The target was the acyl carrier protein from Mycoplasmopsis.

Target sequence: MDRNKIKDIVVARLEKISKKKITPESSLEELKIDSLSLAELIYETELEFKIRIEDEALLKIKTVNNVIDTILNAKKN

Starting nanobody, numbered sequentially along the chain: EVQLVESGGGLVQPGGSLRLSCAASGFFFSVYTIAWFRQAPGKEREGVSGIMVHLGTTYYADSVKGRFTISSDNAKNTVYLQMNSLRPEDTAVYYCARDGRRYDEEFSEDNMEYWGKGTLVTVSS

In silico complex, binder last:
Amino acid sequence: MDRNKIKDIVVARLEKISKKKITPESSLEELKIDSLSLAELIYETELEFKIRIEDEALLKIKTVNNVIDTILNAKKN
Amino acid sequence: EVQLVESGGGLVQPGGSLRLSCAASGFFFSVYTIAWFRQAPGKEREGVSGIMVHLGTTYYADSVKGRFTISSDNAKNTVYLQMNSLRPEDTAVYYCARDGRRYDEEFSEDNMEYWGKGTLVTVSS
């Protein structure tokens, strides 16, 4: 899966949640995306891409770019 | 490192109340199930209550229904057990535990992978 495809999916999902225009540099905290909303995004993403994201990587997520890179680097199931 | 730290235990009279806290760290809190277990001296450990943080779904053992309330504060990565109308038979060490699976929809002791060290609750006149 190329990074631009992942970016488009993540941005679309986060825009739906936050109801704000998002760039890859956007901070999840500034967008007021809480941990439950992020949990739902991660759940859907792991199912769709058949991946497992490690807790260490999840804890480091602060920006939209972090979400994209985390998905790109995750272990395939 | 996954850590679960229980607090809030103590000595209380029958009919009294206590609130236990389980402070969690080292994992992404909102995708797991957190549960309380207790073990009285000479008895097997038993399930008390649990919360599927990702769903908000709660479970209570029959012996505590109506008296205990489990809740979570996701911003603080903390689970609470409010214990009301305490009885001498509630005396036990209370343990906080985390399910090894994300998004689990079943409460089972066999699924608990991480355990706290426990907090002692004594209900005595």
């Amino acid at each position: 899966m190329d990074r631009n495809k992942i970016k488009d999916i993540v941005v679309a999902r986060l825009e739906k949640i936050s109801k704000k225009k998002i760039t890859p540099e956007s901070s999840l905290e500034e967008l007021k995306i809480d941990s439950l909303s992020l949990a739902e995004l991660i759940y859907e993403t792991e199912l769709e891409f058949k991946i497992r994201i490690e807790d260490e990587a999840l804890l480091k997520i602060k920006t939209v770019n972090n979400v994209i890179d985390t998905i790109l680097n995750a272990k395939k199931n | 490192e996954v850590q679960l730290v229980e607090s809030g235990g103590g000595l209380v009279q029958p009919g009294g109340s206590l609130r236990l806290s389980c402070a969690a760290s080292g994992f992404f809190f909102s995708v797991y199930t957190i549960a309380w277990f207790r073990q009285a001296p000479g008895k097997e450990r038993e399930g008390v209550s649990g919360i599927m943080v990702h769903l908000g779904t709660t479970y209570y053992a029959d012996s505590v229904k109506g008296r205990f309330t489990i809740s979570s504060d996701n911003a603080k990565n903390t689970v609470y057990l409010q214990m009301n109308s305490l009885r001498p038979e509630d005396t036990a060490v209370y343990y906080c535990a985390r399910d090894g699976r994300r998004y689990d929809e079943e409460f089972s002791e066999d699924n608990m992978e991480y355990w706290g060290k426990g907090t002692l609750v004594t209900v005595s006149s």

All structures and binding effects described here were computed, and none was measured.

With a change of S to A at position 30, in CDR1, predicted binding improved. S30 had hydrogen-bonded to the target's S35, whereas A30 lacked the hydroxyl and rested against both S35 and L36. The binder resettled, bringing its V31 against the target's I42 and its H54 against A39 and E40, while its R102 gave up bonds to E46, I53 and D55. The added packing may have outweighed the lost polar contacts. This mutant became the parent sequence.

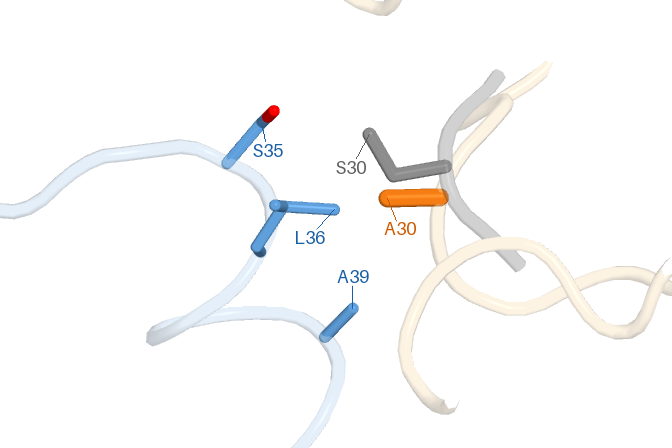
S to A at position 30, near the target's S35, L36 and A39, with the old side chain in gray, the new one in orange and target residues in blue. Each close-up shows one of several predicted models, with close polar atoms joined by dashes; the text follows the consensus of the predictions, so the two can differ.

With Y to K at position 32 in place, the binder was predicted to bind far worse. This CDR1 tyrosine had lain against the target's D55 and hydrogen-bonded to it. Lysine might seem a natural partner for aspartate, but the mutant could not be placed on the target with confidence. A flexible charged chain probably could not replace the fit of the ring and its hydroxyl.

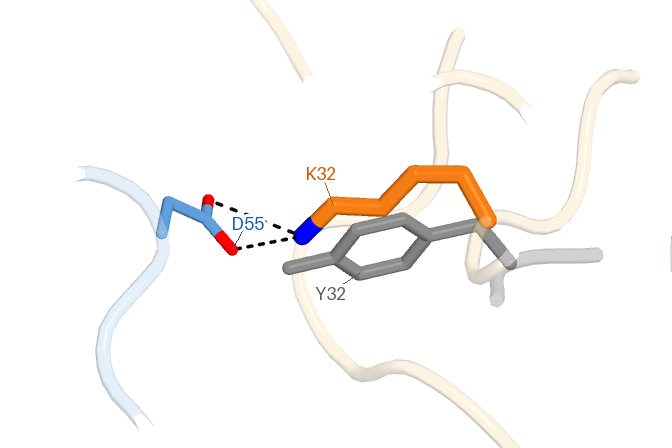
Y to K at position 32, beside the target's D55.

Compared with the parent sequence, Y to K at position 103 came out about equivalent in predicted binding. In CDR3, Y103 had covered the target's Y43, E46 and L47 and hydrogen-bonded to E46, while K103 touched only L47. The contacts did not explain why this loss cost so little. The parent sequence was kept.

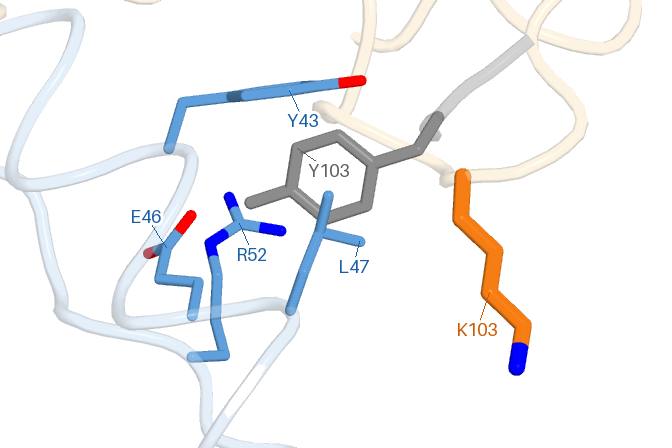
Y to K at position 103, with the target's Y43, E46, L47 and R52.

Predicted binding after A to I at position 30 and R to N at position 101 was weaker. I30 met the same target residues as the alanine had, S35 and L36. In CDR3, R101 had formed salt bridges with the target's E46 and D55 and a hydrogen bond to the backbone of I53, but the shorter, neutral asparagine held no lasting contact. The binder moved, its R102 took over the bonds to E46 and I53, and the packing recently gained by its V31 and H54 disappeared. Losing the arginine was a plausible cause, although the changes were not separated here.

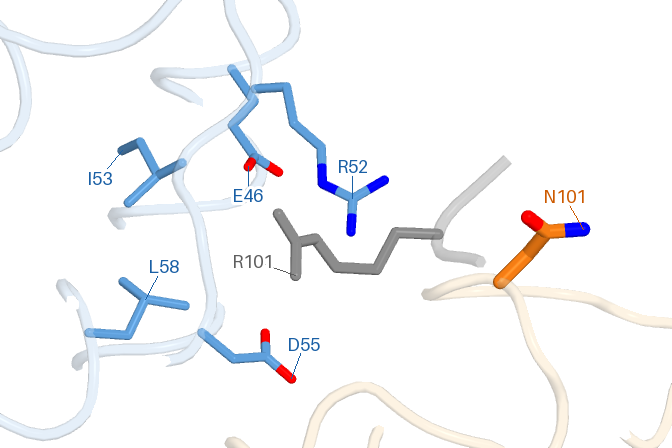
R to N at position 101, with the target's E46, R52, I53 and D55.

Changing R to D at position 101 yielded a binder expected to grip the target less firmly than the parent sequence. Aspartate brought a negative charge where arginine had paired with the target's acidic E46 and D55, and it found no stable partner. Again the binder's R102 stepped in at E46 and I53, and again its V31 and H54 lost packing. This single change suggested that the parent sequence relied on R101 and that its neighbor was an incomplete substitute.

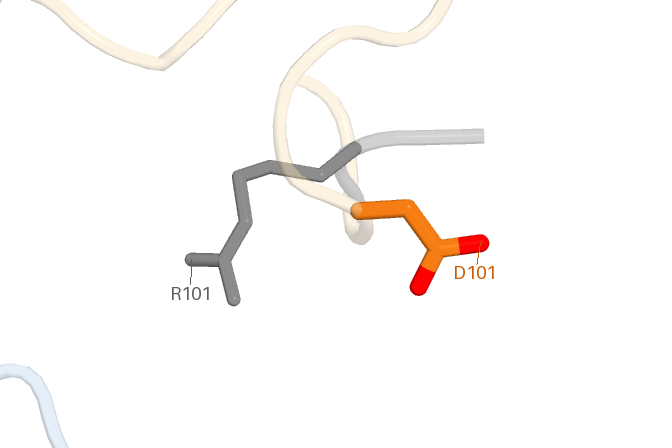
R to D at position 101, with the earlier binder overlaid on the new arrangement and no target residue near enough to draw.

With R to S at position 98 and R to Y at position 101, predicted binding weakened sharply. Both CDR3 arginines had formed salt bridges with the target's D55, and R101 had also reached E46. No reliable arrangement of the complex emerged, possibly because too little positive charge remained to meet these acids.

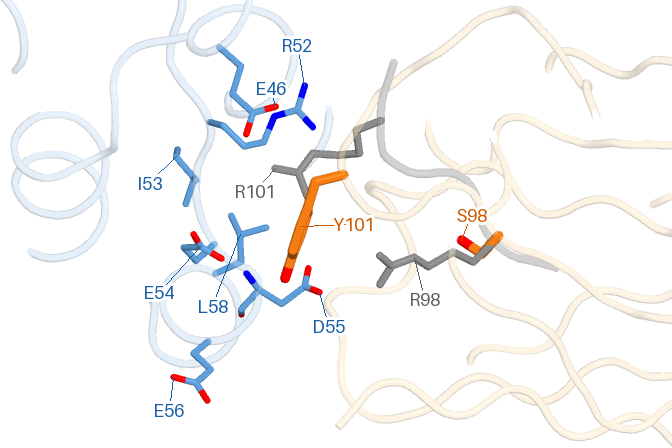
R to S at position 98 and R to Y at position 101, overlaid on the earlier complex near the target's E46, R52, I53 and D55.

Carrying V to Y at position 53 and R to W at position 101, the next mutant was modelled as binding far worse. V53, in CDR2, had only grazed the target's L36, whereas R101 had been bonded to E46, I53 and D55. Where the mutant would sit was left uncertain. Tryptophan cannot form salt bridges, which may have contributed, but the share of each change was unknown.

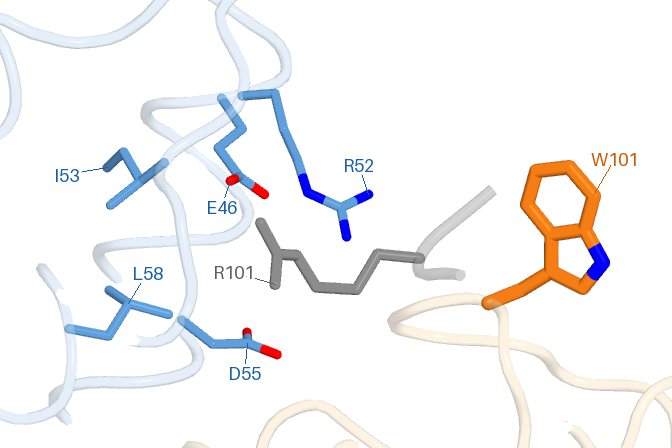
R to W at position 101, with the target's E46, R52, I53 and D55.

Against the parent sequence, R to M at position 98 gave worse predicted binding. Methionine is long like arginine but uncharged, and the salt bridge to the target's D55 vanished with no contact in its place. As the binder shifted, its F28 gained a backbone hydrogen bond to D55 and its R102 paired with E46, but its V31 and H54 lost packing. Charge, more than length, appeared to matter here.

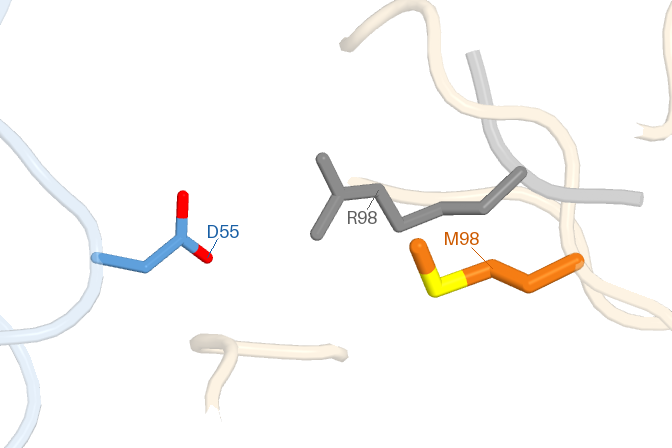
R to M at position 98, beside the target's D55.

Computed binding after V to W at position 53 was about the same. Where valine had brushed the target's L36, the large ring lay against A39 and Y43. However, the binder repositioned, and its H54 lost contact with those same residues while its V31 left I42. Tryptophan seemed to trade one set of packing contacts for another, and the change was not kept.

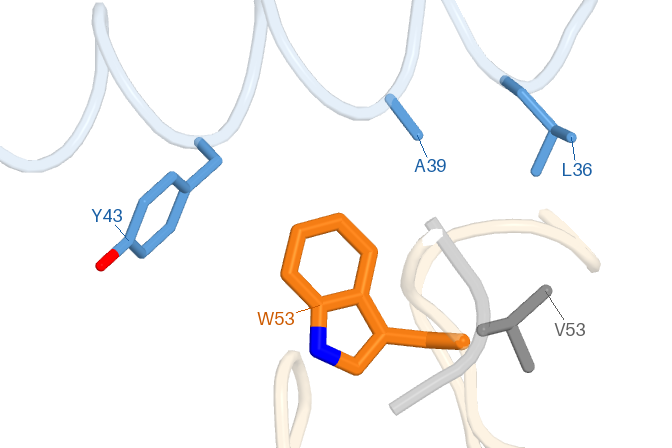
V to W at position 53, with the target's L36, A39 and Y43.

Changing F to Y at position 27 and Y to S at position 103 produced a binder predicted to hold the target less firmly. Position 27, in CDR1, only skimmed the target's L59 with either ring. Serine at 103 lost the tyrosine's contacts with Y43, E46 and L47, and the binder's R101 also lost its salt bridge to D55. Serine may have been too short to reach this helix, though its effect was not isolated.

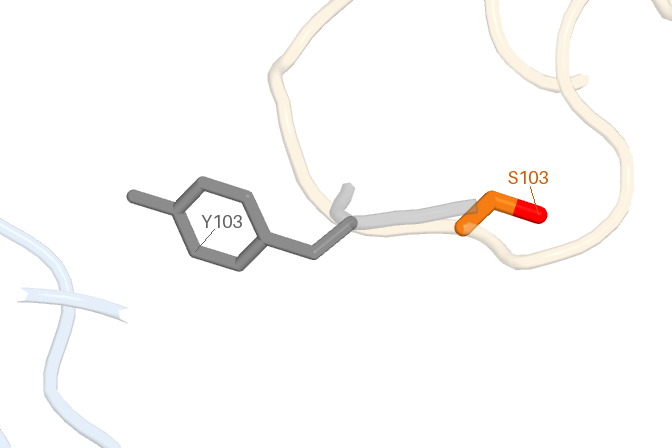
Y to S at position 103, with the earlier binder overlaid on the new arrangement and no target residue within drawing range.

With H to L at position 54 and D to T at position 104, predicted binding improved. In CDR2, leucine occupied the same target patch as histidine, on A39, E40 and Y43, and its nonpolar chain may have suited the methyl group and ring there. Position 104 had no persistent contact before or after, although removing a negative charge near an acidic surface could have helped. Neither change could be credited alone.

Elsewhere, the binder's F28 gained a backbone hydrogen bond to the target's D55, while A30 left S35, V31 left I42 and R98 lost its salt bridge. The binder's R102 now bridged the target's E46 and D55, and R101 no longer engaged the target. This mutant, which retained A30, became the parent sequence.

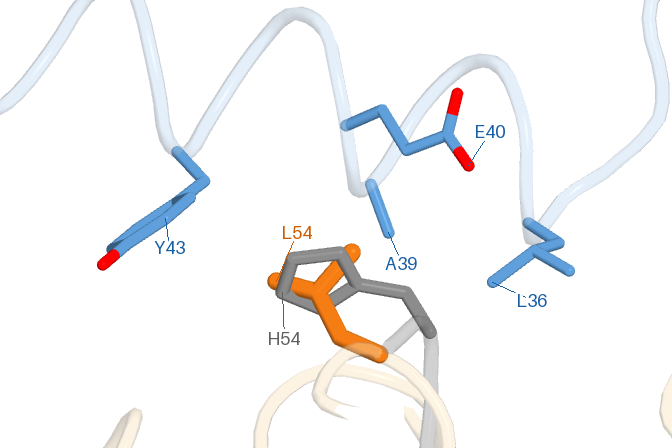
H to L at position 54, with the target's L36, A39, E40 and Y43.

With L to I at position 54 in place, the binder was expected to bind far worse. Isoleucine still touched the target's A39 and E40 but lost Y43, and the binder's F28 lost its backbone bond to D55. The two side chains are equal in size and similarly nonpolar, so shape was the likely difference: isoleucine branches closer to the backbone.

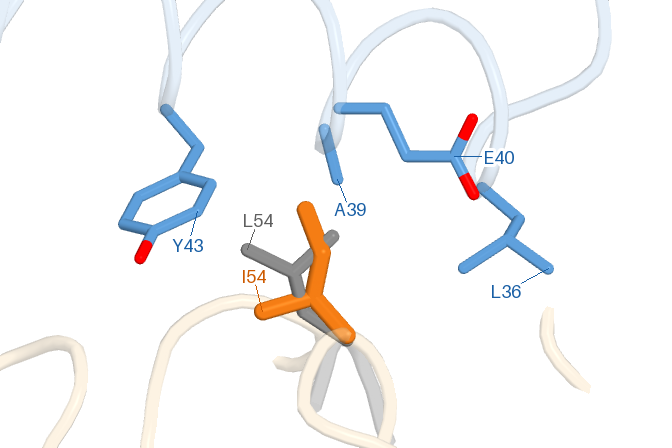
L to I at position 54, with the target's L36, A39, E40 and Y43.

Relative to the parent sequence, R to A at position 98 with Y to R at position 103 was far worse in predicted binding. R98 had been only lightly touching the target's D55, while Y103 had lain on Y43 and E46 and hydrogen-bonded to E46. Neither replacement kept a stable contact. The binder shifted, its F28 and R102 lost their bonds to D55, and its E113 came near that same negative charge. The damage appeared to spread beyond the changed positions.

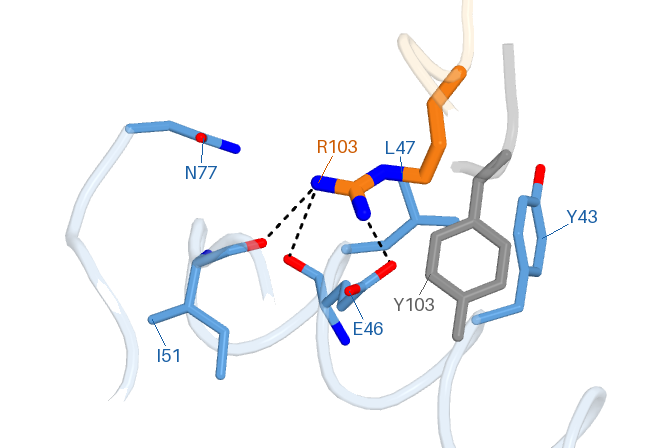
Y to R at position 103, overlaid with the earlier binder, near the target's Y43, E46 and L47.

Predicted binding after R to E at position 101 and Y to F at position 103 was weaker. Phenylalanine stayed on the target's Y43 but, lacking a hydroxyl, could not hydrogen-bond to E46. The binder's F28 also lost its bond to D55. Position 101 made no lasting contact with either residue, yet reversing its charge near an acidic patch could also have been costly.

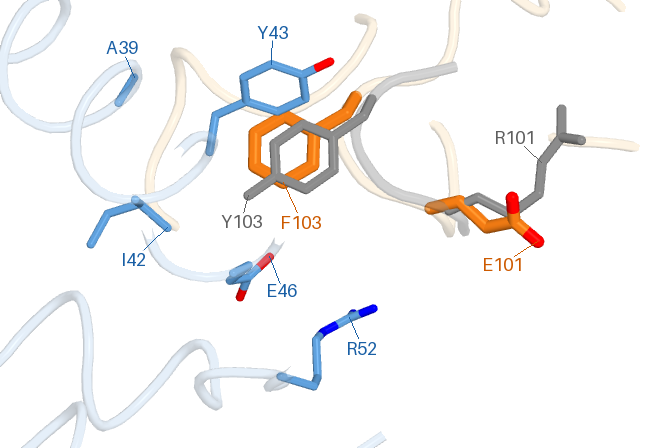
R to E at position 101 and Y to F at position 103, with the target's I42, Y43, E46 and R52.

Changing R to K at position 102 yielded a binder with a looser predicted grip. Arginine had bridged the target's E46 and D55, hydrogen-bonded to the backbone of I53 and rested against R52 despite their like charges. Lysine kept E46 and I53 but lost D55 and R52, while the binder's F28 lost its bond to D55 and its V31 left A39. Arginine's broad, flat tip probably spanned partners that a single amino group could not.

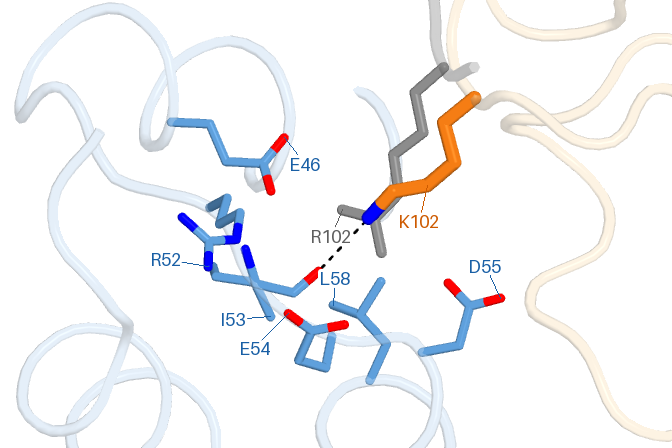
R to K at position 102, with the target's E46, R52, I53 and D55.

With L to S at position 55 and Y to F at position 103, predicted binding held roughly steady. Position 55, in CDR2, had no stable contact in either form. F103 gave up the target's E46 and lay against I42 and Y43. The binder's L54 exchanged Y43 for L36, its N74 also reached L36, and its R98 regained the salt bridge to D55 as F28 lost its bond there. Gains and losses apparently balanced, and the parent sequence stayed.

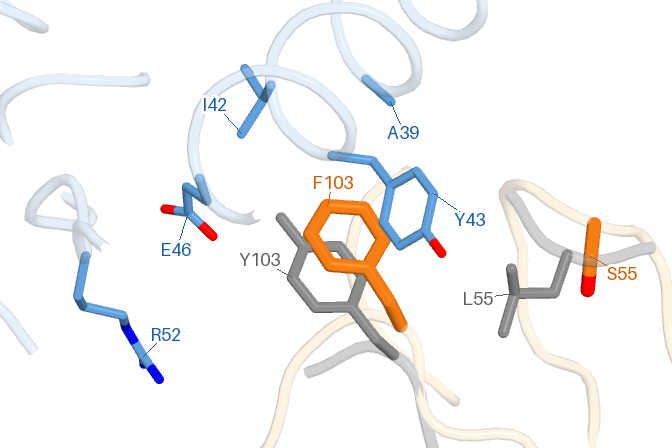
L to S at position 55 and Y to F at position 103, with the target's A39, I42, Y43 and E46.

With R to K at position 102 and Y to F at position 103 together, the binder was modelled as binding far worse. Lysine now held none of the arginine's contacts, and F103 kept only the target's Y43. The binder's R98 and R101 picked up salt bridges to D55 and E46 respectively, while its F28 lost the bond to D55. The drop exceeded that for lysine alone, suggesting that weakening both neighbors' bonds to E46 was especially costly.

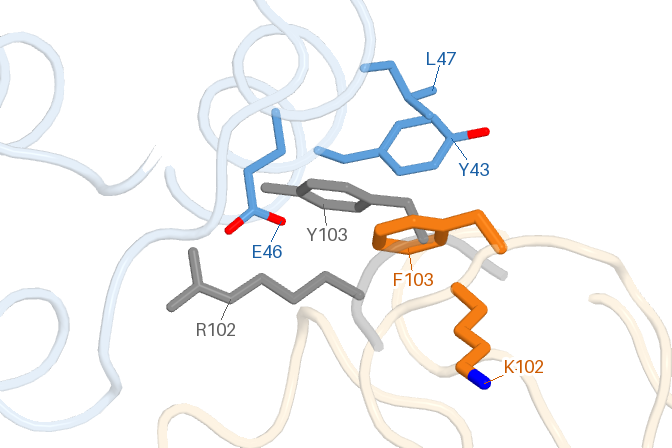
R to K at position 102 and Y to F at position 103, overlaid with the earlier binder, near the target's Y43, E46 and L47.

Set against the parent sequence, Y to F at position 103 with E to P at position 109 gave worse predicted binding. F103 lay on the target's I42 and Y43 without the hydrogen bond to E46, and at D55 the binder's R98 gained a salt bridge while its F28 lost a backbone bond. Position 109 formed no enduring contact either way. Similar contacts at position 103 had been tolerated alongside S55, so proline may have constrained CDR3 unfavorably, though the contacts did not settle this.

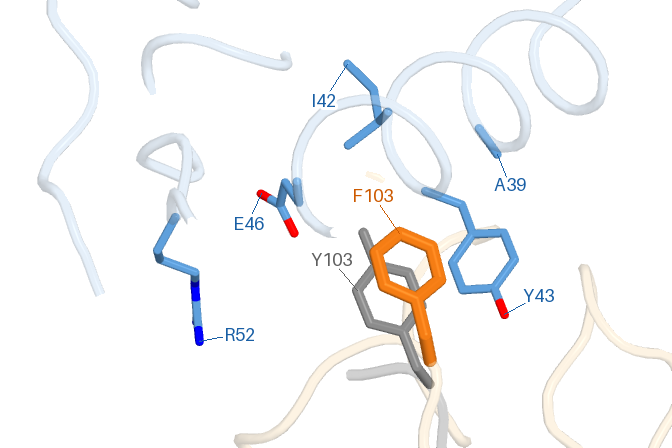
Y to F at position 103, with the target's A39, I42, Y43 and E46.

The best design overall carried S to A at position 30, H to L at position 54 and D to T at position 104. It was predicted to bind far better than the starting nanobody, with moderate confidence in the modelled interface.

Final sequence: EVQLVESGGGLVQPGGSLRLSCAASGFFFAVYTIAWFRQAPGKEREGVSGIMVLLGTTYYADSVKGRFTISSDNAKNTVYLQMNSLRPEDTAVYYCARDGRRYTEEFSEDNMEYWGKGTLVTVSS

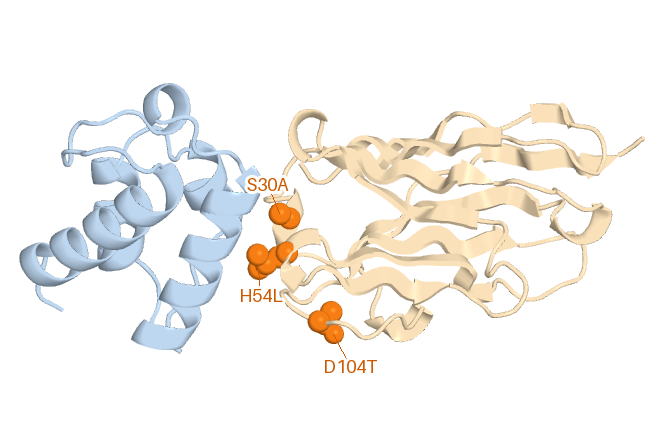
The whole final complex, with the target in pale blue, the binder in pale orange and the side chains that differ from the start as orange spheres.

Taken together, the predictions favored a binder that combined nonpolar packing on the target's helices with positive charge at E46 and D55. The binder's F28 covered the target's L38, A39 and L58, and its V31 rested on A39, although neither position was varied. Alanine was preferred to serine at binder position 30, and leucine at position 54 fitted against the target's A39, E40 and Y43. At the acidic patch, the predictions favored tyrosine at binder position 32 against D55 and a CDR3 arginine spanning E46 and D55, a role filled by R102 in the final design. Tyrosine at position 103 added packing on the target's Y43 and a hydrogen bond to E46, though lysine there had been tolerated in an earlier parent sequence, and phenylalanine in one pairing.

The predictions disfavored isoleucine at binder position 54, lysine at 32 or 102, and acidic residues at 101. Every mutant that removed an arginine from position 98, 101 or 102 was also predicted to bind worse. Matching charge or hydrophobicity alone was not enough, and the favored side chains appeared also to need the right shape and reach.